Biochemist: The target is L7Ae, a large-subunit ribosomal protein from Bacillota: MLDGLKRRNRVVGIKETRKAAEENRLECLIVASDADLRVVGQLKQYCEEKGIPIHMADSMKQLGKAAGIDVGASVVGVLAEQKGN

The starting binder is an antibody Fv: VH: EVQLVQSGAEVKKPGESLKISCKGSGYDFDYSFIGWVRQMPGKGLEWMGMIDPGWSYIFYSEKFKVQVTISADKSISTAYLQWSSLKASDTAMYYCARRDMESQDLRIYWGQGTLVTVSS VL: DIVMTQTPLSLSVTPGQPASISCRSSQSLLRSNGKTKLHWYLQKPGQSPQLLIYEVSKRASGVPDRFSGSGSGTDFTLKISRVEAEDVGVYYCMQEGPDWDTFGQGTKVEIK

Folding the sequences together gives this model.
């Protein structure tokens, strides 16, 4: 699942991912297993209720690296592909 | 600049209700946790609970979850701590504290405190 | 349910002398990302707590370099190299946990 994440349209972090979820722009959610439950728990619940697939990464370090950033990430939102004109 | 401004001191009798407030400014209210901390006279600091105001998700410590109600009104960037029936043992200083959701700003910002005195 | 234990609970210090405060956690605070979310706060008389040290050893903005933090795992120390009159107050360690934050009991620092 994490392979190829760098080539996808994506948002990193709670704020941007929550915005994308609220705007119905998420294809799926990726959550680090060691993320702060208070930070990620509501977003996981929101995605479950909306039927947005949730995938787990082993750690914030692994997820950040897979997303192409030098810091750990608690969540990454993979954005739905643009609809064609 | 981040600021948390709490409502003024309260003097109450046992059995009365109370709702104290914490108004935030200088940050994105919907994307921060607001916590409440109790400090009984001469005692240390105790976390009571916190709220995610954007989605109204509330996380209580076990000790406090039936004793108080935490809420927020995001339209006015204000968090609340509420008792339906005060006890003398509720006499304490109460602080609100802002904690960033994104872990990029590790600084917790504190309100000035609200002293609540409950006595006959 | 991480318990934070501070020692001593009280210090009386001659101005200009060093002070050292210990904080022990009931379990390791090292996270898988290599961070340890252990912080030190000072509550001066009549004031709200203010951040001194975050993530074990990093000084918050505006904090003098006479304050330093160290430690790892379960054992942490705050040192004040030369105590000044404005350093009076109660010092708290706090762990920022995945589920819940907890404070130590506090260490009251007074001037002799």
């Amino acid at each position: 699942m994490l392979d190829g994440l760098k080539r996808r349209n994506r948002v990193v972090g709670i704020k941007e991912t929550r915005k994308a979820a609220e705007e119905n722009r998420l294809e799926c959610l990726i959550v680090a297993s060691d993320a702060d439950l208070r930070v990620v728990g509501q977003l996981k619940q929101y995605c479950e209720e909306k039927g947005i697939p949730i995938h787990m990464a082993d750690s914030m370090k692994q997820l950040g690296k897979a997303a192409g950033i030098d810091v750990g990430a608690s969540v990454v939102g993979v954005l739905a592909e643009q609809k064609g004109n | 600049e981040v600021q948390l401004v709490q409502s003024g001191a309260e003097v109450k009798k046992p059995g009365e209700s109370l709702k104290i407030s914490c108004k935030g400014s200088g940050y994105d209210f919907d994307y921060s946790f607001i916590g409440w901390v109790r400090q009984m006279p001469g005692k240390g600091l105790e976390w009571m609970g916190m709220i995610d105001p954007g989605w109204s998700y509330i996380f209580y410590s076990e000790k406090f979850k039936v004793q108080v109600t935490i809420s927020a009104d995001k339209s006015i960037s204000t968090a609340y701590l509420q008792w339906s029936s005060l006890k003398a043992s509720d006499t304490a200083m109460y602080y609100c504290a802002r904690r960033d959701m994104e872990s990029q700003d590790l600084r917790i910002y504190w309100g000035q405190g609200t002293l609540v005195t409950v006595s006959s | 349910d991480i318990v934070m234990t501070q020692t001593p609970l009280s210090l009386s210090v001659t101005p200009g002398q060093p002070a050292s405060i210990s904080c022990r956690s009931s379990q390791s605070l090292l996270r898988s990302n290599g961070k340890t979310k252990l912080h030190w706060y000072l509550q001066k008389p009549g004031q709200s707590p203010q951040l001194l040290i975050y993530e074990v050893s990093k000084r918050a903005s505006g904090v003098p370099d006479r304050f330093s933090g160290s430690g790892s795992g379960t054992d942490f120390t705050l040192k004040i190299s030369r105590v000044e009159a404005e350093d009076v107050g109660v010092y708290y360690c706090m762990q920022e946990g995945p589920d819940w934050d907890t404070f130590g009991q506090g260490t009251k620092v007074e001037i002799k």

Where does it sit?

Structural biologist: On a mostly helical surface including Lys15, Arg18, Glu22, Leu37, Arg38 and Gln42, with the loop from Ser33 to Asp36. All structures and outcomes here are computed, not measured. Binder residues carry HC or LC, for heavy or light chain; unlabelled residues are the target's. Numbering is sequential along each chain.

Biochemist: Round one is HC p.Tyr57Lys + LC p.Pro98Leu. The tyrosine rests against Gln42, and the proline grazes Asp36, Leu37 and Arg38. Would this tighten or loosen the grip?

Structural biologist: Tighten it, by prediction, so this becomes the working design. LC Leu98 lies against Leu37 and hydrogen-bonds to Arg38 through its backbone, while HC Lys57 only brushes Gln42. LC Asn33 gains contacts with Ala35 and Leu37, and LC Lys37 pairs with Asp36. The light chain may sit better, though neither edit earns separate credit.

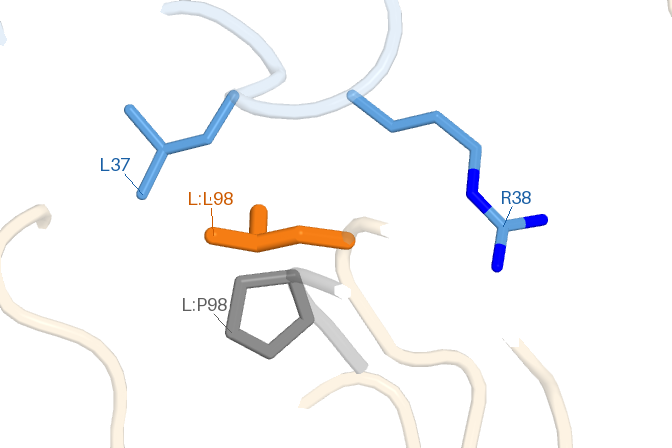
LC p.Pro98Leu beside Leu37 and Arg38, with the old side chain gray, the new one orange and target residues blue. The close-ups each come from a single predicted structure, whose polar contacts are dashed; the text follows the consensus of the predictions, so the two can differ.

Biochemist: LC Lys35 contacts Asp34, and the LC Gly97 backbone hydrogen-bonds to Arg38. True or false: LC p.Lys35Asn + LC p.Gly97Ser no longer binds as well as the working design.

Structural biologist: True; it is predicted to bind less well. Neither new residue holds a steady contact, and LC Asn33 releases Ala35 and Leu37. Either edit could be unsettling these loops.

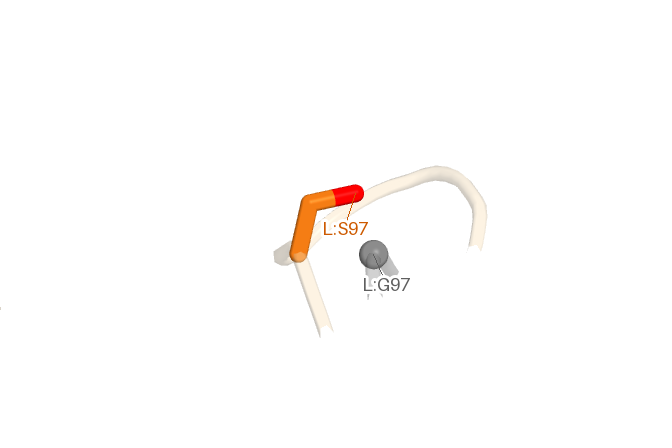
LC p.Gly97Ser, with no target residue near enough to draw.

Biochemist: HC p.Asp28Pro + LC p.Gly97Ala changes that same glycine and an aspartate salt-bridged to Lys15. How does it rank against the working design?

Structural biologist: The working design has far stronger predicted binding. The variant cannot be placed reliably, so losing the charge pair is only a possible cause.

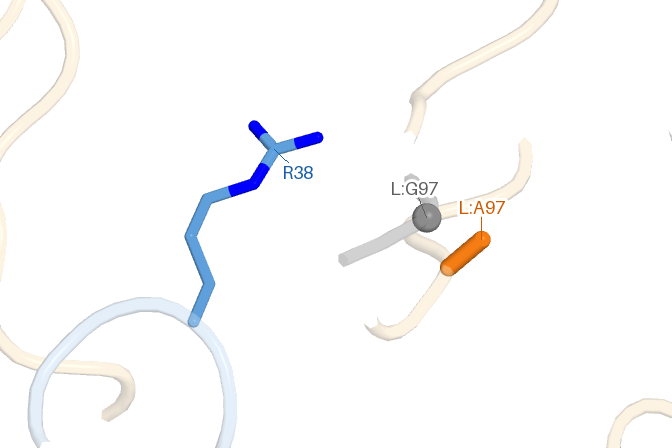
LC p.Gly97Ala overlaid on the working design's pose, near Arg38.

Biochemist: HC Trp55 lies across Arg18, Glu22, Gln42, Leu43 and Tyr46, and hydrogen-bonds to Glu22. Would HC p.Trp55Gln tighten or loosen the hold?

Structural biologist: Loosen it greatly, in the prediction, leaving no trustworthy pose. Glutamine can donate a hydrogen bond, but probably cannot cover the surface that the broad indole ring does.

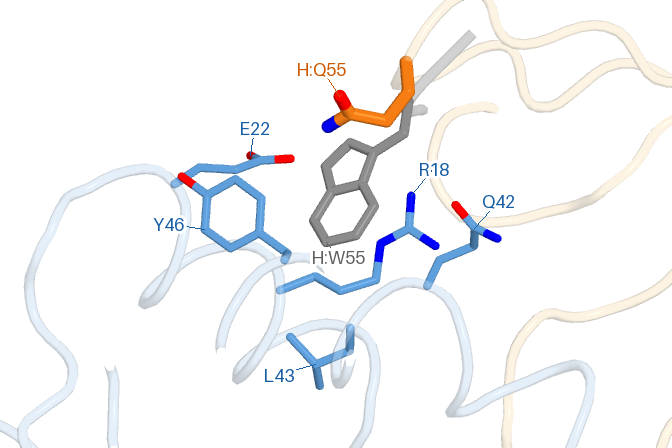
HC p.Trp55Gln overlaid on the working design's pose, among Arg18, Glu22, Gln42, Leu43 and Tyr46.

Biochemist: LC Asp99 only skims Arg38. True or false: LC p.Asp99Gly weakens binding.

Structural biologist: True, as modelled. Glycine still skims Arg38, but the binder shifts. Despite new contacts with Lys19, HC Phe33 and HC Met50 leave Arg38, and HC Arg99 loses its salt bridge to Asp36. The aspartate may help shape its loop.

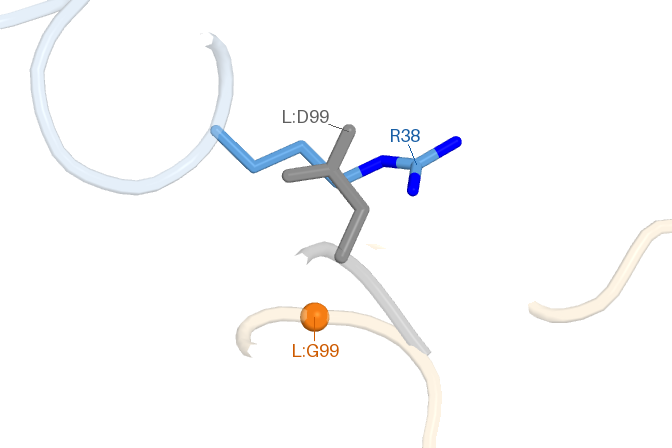
LC p.Asp99Gly near Arg38.

Biochemist: Rank HC p.Trp55Tyr, at the tryptophan spanning Arg18 to Tyr46, against the working design.

Structural biologist: The working design is expected to bind more strongly. Tyrosine keeps Arg18, Gln42 and Leu43 but misses Glu22 and Tyr46. It costs less than glutamine, suggesting that a smaller aromatic ring does part of the job.

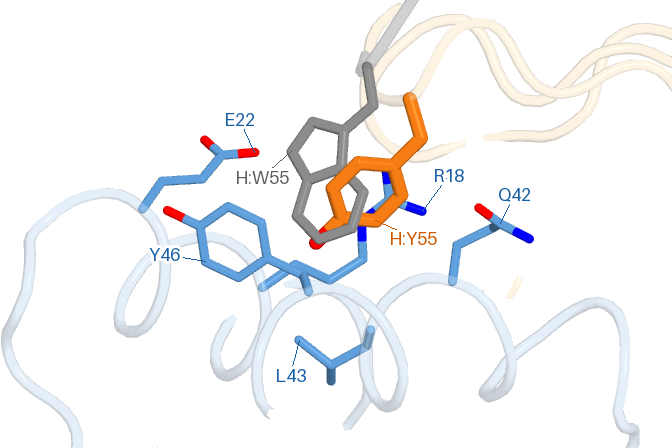
HC p.Trp55Tyr with Arg18, Glu22, Gln42, Leu43 and Tyr46.

Biochemist: Take HC p.Tyr31Arg + LC p.Arg31Ile + LC p.Gly97Pro. The tyrosine leans on Lys15 and Arg18, the arginine grazes Leu37, and the glycine bonds to Arg38. Tighter or looser?

Structural biologist: Much looser, computationally, with no dependable structure to explain it. Arginine might repel Lys15 and Arg18, and proline might distort its loop, but the effects cannot be separated.

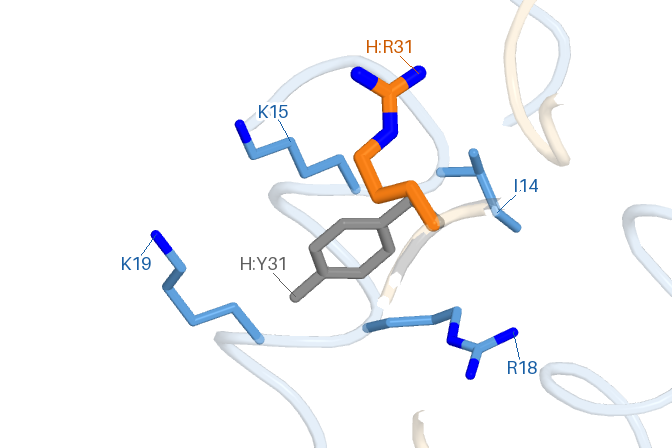
HC p.Tyr31Arg overlaid on the working design's pose, by Ile14, Lys15, Arg18 and Lys19.

Biochemist: True or false: LC p.Gly97Ala alone, at that backbone bond to Arg38, falls short of the working design.

Structural biologist: True; predicted binding drops. The hydrogen bond disappears, HC Arg99 loses Asp36, and LC Asn33 loses Ala35 and Leu37. Even a methyl group may crowd or constrain this loop. The larger drop in round three suggests that HC p.Asp28Pro adds its own cost.

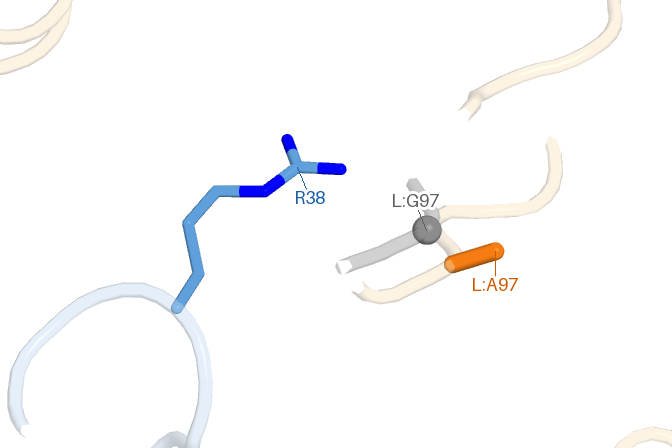
LC p.Gly97Ala beside Arg38.

Biochemist: LC Asn33 touches Asp34 and Leu37 and hydrogen-bonds to the Ala35 backbone. Which binds more strongly, LC p.Asn33Leu or the working design?

Structural biologist: The working design, by prediction. Leucine instead meets Met60, Lys61 and Gly72, and the bridge from LC Lys37 to Asp36 breaks. Its side chain cannot hydrogen-bond, which probably removes an anchor on the target's loop.

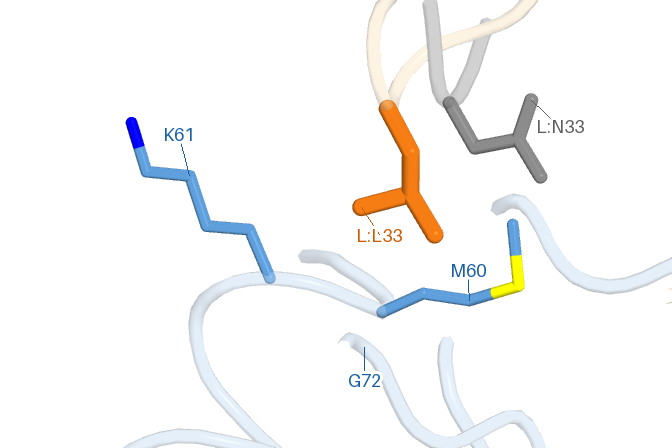
LC p.Asn33Leu with Met60, Lys61 and Gly72.

Biochemist: HC p.Trp55Asn + LC p.Arg31Ile replaces the tryptophan bonded to Glu22 and the arginine grazing Leu37. Would the grip tighten or loosen?

Structural biologist: It is predicted to loosen sharply, and the placement is uncertain. That echoes glutamine at HC position 55, where a small amide seems inadequate, although the isoleucine may contribute.

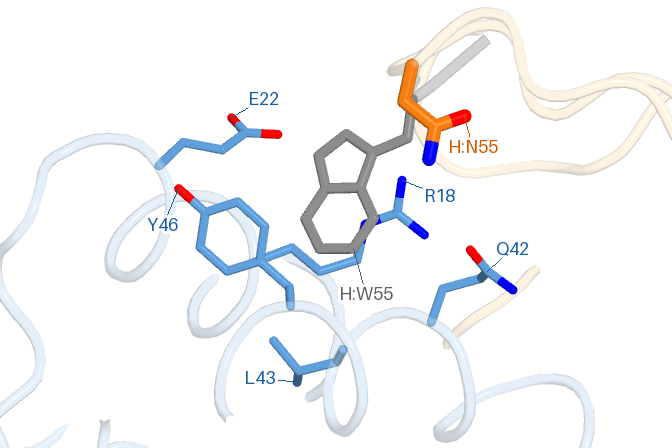
HC p.Trp55Asn overlaid on the working design's pose, among Arg18, Glu22, Gln42, Leu43 and Tyr46.

Biochemist: Consider HC p.Phe33Leu + LC p.Arg31Gln + LC p.Leu98Pro. The phenylalanine rests on Arg38, the arginine grazes Leu37, and the leucine contacts both. True or false: this binds less well.

Structural biologist: False; it is computed to bind better and becomes the working design. HC Leu33 still meets Arg38, the restored LC Pro98 meets Leu37, and LC Gln31 now settles against Leu37. A neutral side chain may suit that hydrophobic neighbour better, but no edit is isolated here.

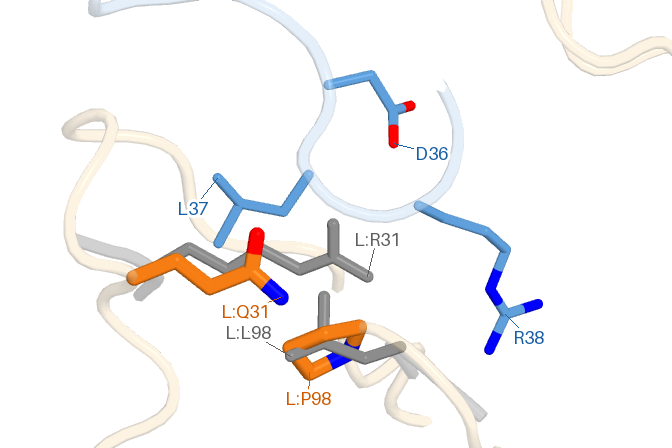
LC p.Leu98Pro + LC p.Arg31Gln beside Asp36, Leu37 and Arg38.

Biochemist: Rank HC p.Gly54Asp + HC p.Lys57Thr + LC p.Trp100Thr against that design. The glycine just reaches Arg18, the lysine brushes Gln42 and Gln45, and the tryptophan's backbone bonds to Arg38.

Structural biologist: The working design is modelled as stronger. Yet HC Asp54 salt-bridges Arg18, HC Thr57 hydrogen-bonds to Gln42, and LC Thr100 keeps the backbone bond. The new aspartate also approaches Glu22, so repulsion may outweigh those gains.

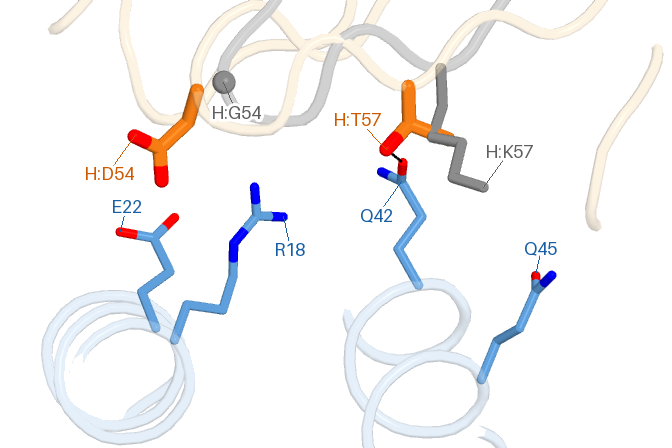
HC p.Lys57Thr + HC p.Gly54Asp with Arg18, Glu22, Gln42 and Gln45.

Biochemist: HC Phe59 sits against Gln42, and HC Glu102 against Ile14. Would HC p.Phe59Leu + HC p.Glu102Phe tighten or loosen binding?

Structural biologist: Loosen it severely, the prediction says. HC Leu59 has no stable contact, while HC Phe102 touches Ile14 and Lys15. Losing a ring by Gln42 or an acid near Lys15 could matter, but the contacts hardly explain so large a fall.

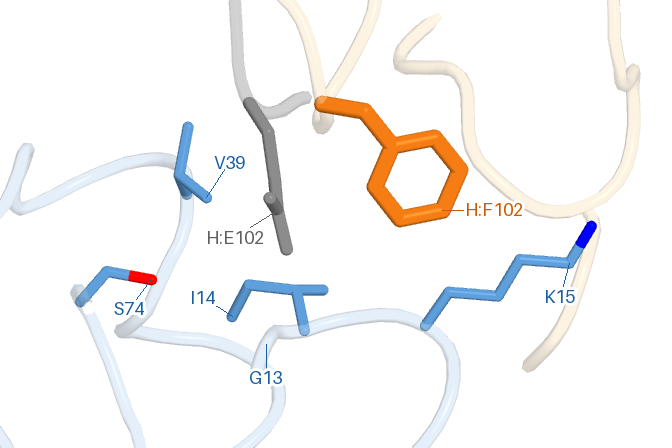
HC p.Glu102Phe among Gly13, Ile14, Lys15, Val39 and Ser74.

Biochemist: HC Leu33 rests on Arg38. True or false: HC p.Leu33Phe binds less well than the working design.

Structural biologist: False; predicted binding improves, and the edit is carried forward. Phenylalanine also rests on Arg38, and HC Gln104 gains a hydrogen bond to the Gly72 backbone. An aromatic face probably suits arginine's flat, charged group better. Round eleven's gain therefore likely comes from its light-chain edits.

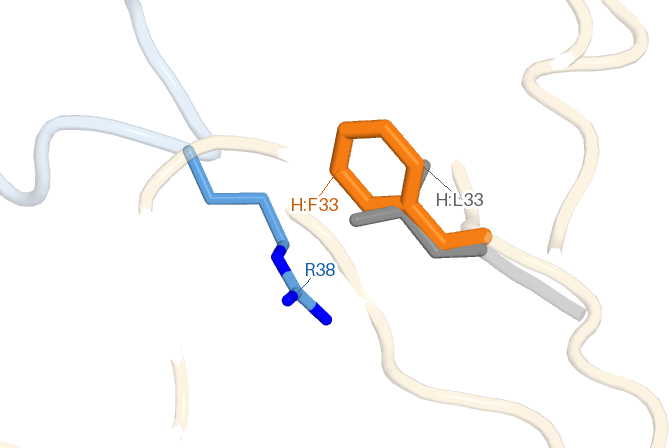
HC p.Leu33Phe beside Arg38.

Biochemist: HC Met101 lies against Arg18, and LC Gln31 against Leu37. Rank HC p.Met101Ile + LC p.Gln31Phe against the updated working design.

Structural biologist: The working design is predicted to bind far more strongly. The variant finds no convincing pose. A branched isoleucine or a bulky phenylalanine might fit poorly, but that is conjecture.

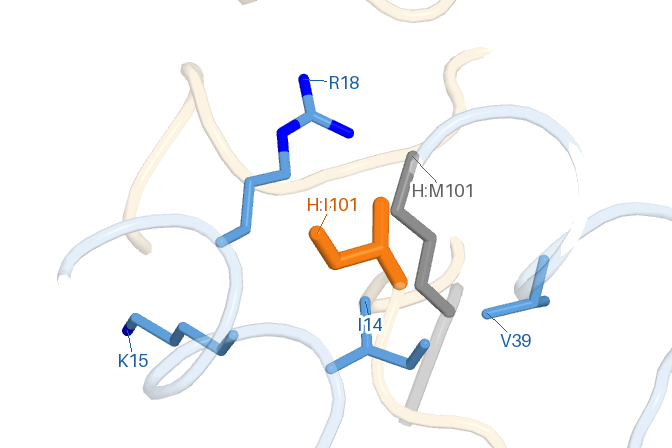
HC p.Met101Ile with Ile14, Lys15, Arg18 and Val39.

Biochemist: LC Trp100 bonds to Arg38 through its backbone. Would LC p.Trp100Thr alone tighten or loosen the grip?

Structural biologist: Neither, likely; computed binding is about the same, and the working design stays. Threonine keeps the bond, so the indole seems dispensable. That points to the heavy-chain edits for round twelve's loss.

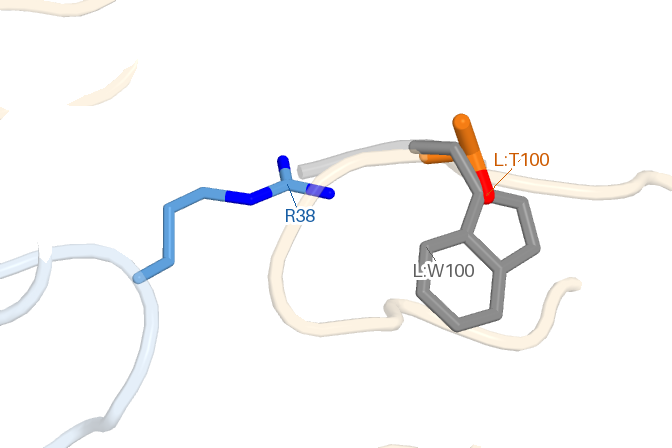
LC p.Trp100Thr near Arg38.

Biochemist: HC Asp52 salt-bridges Arg18, and LC Gly97 bonds to Arg38. True or false: HC p.Asp52His + LC p.Gly97Gln no longer binds as well.

Structural biologist: True; it is expected to bind less well. HC His52 only brushes Arg18 and Gln42, HC Trp55 loses Glu22, and HC Phe59 leaves Gln42. LC Gln97 keeps the backbone bond, so the missing salt bridge is a plausible cause, though either edit could contribute.

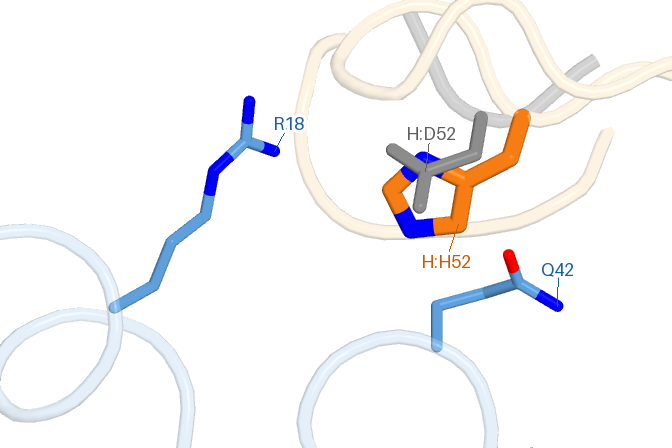
HC p.Asp52His beside Arg18 and Gln42.

Biochemist: Which design ranks highest overall?

Structural biologist: The one from round fourteen, predicted to bind far better than the start while differing only by HC p.Tyr57Lys + LC p.Arg31Gln. Its sequence is: VH: EVQLVQSGAEVKKPGESLKISCKGSGYDFDYSFIGWVRQMPGKGLEWMGMIDPGWSKIFYSEKFKVQVTISADKSISTAYLQWSSLKASDTAMYYCARRDMESQDLRIYWGQGTLVTVSS VL: DIVMTQTPLSLSVTPGQPASISCRSSQSLLQSNGKTKLHWYLQKPGQSPQLLIYEVSKRASGVPDRFSGSGSGTDFTLKISRVEAEDVGVYYCMQEGPDWDTFGQGTKVEIK

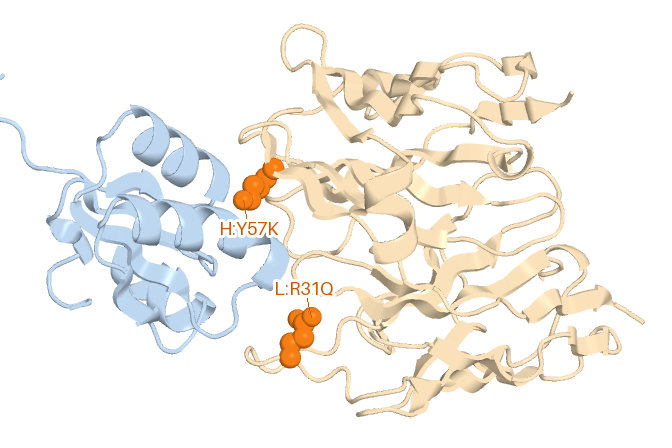
The final complex, with the target pale blue, the binder pale orange, and HC Lys57 and LC Gln31 as orange spheres.

Biochemist: What does this target want from a binder?

Structural biologist: The predictions favor surrounding Arg18 and Arg38 with aromatic and acidic side chains. Around Arg18, that means the broad ring of HC Trp55, supported by HC Tyr31, HC Asp52 and HC Met101, with HC Asp28 pairing with nearby Lys15. Around Arg38, it means aromatic HC Phe33, acidic LC Glu96 and LC Asp101, and backbone hydrogen bonds from the loop between those acids, where LC position 97 prefers glycine and LC position 100 tolerates threonine.

They also favor polar LC Asn33 against the target's loop, and basic HC Arg99 and LC Lys37 beside Asp36. HC Lys57 by Gln42 and LC Gln31 by Leu37 are favored together, though neither is assessed alone. They argue against shrinking HC Trp55, making LC Asn33 hydrophobic, giving LC Gly97 a side chain or stripping one from LC Asp99, and, less certainly, placing an acid near Glu22.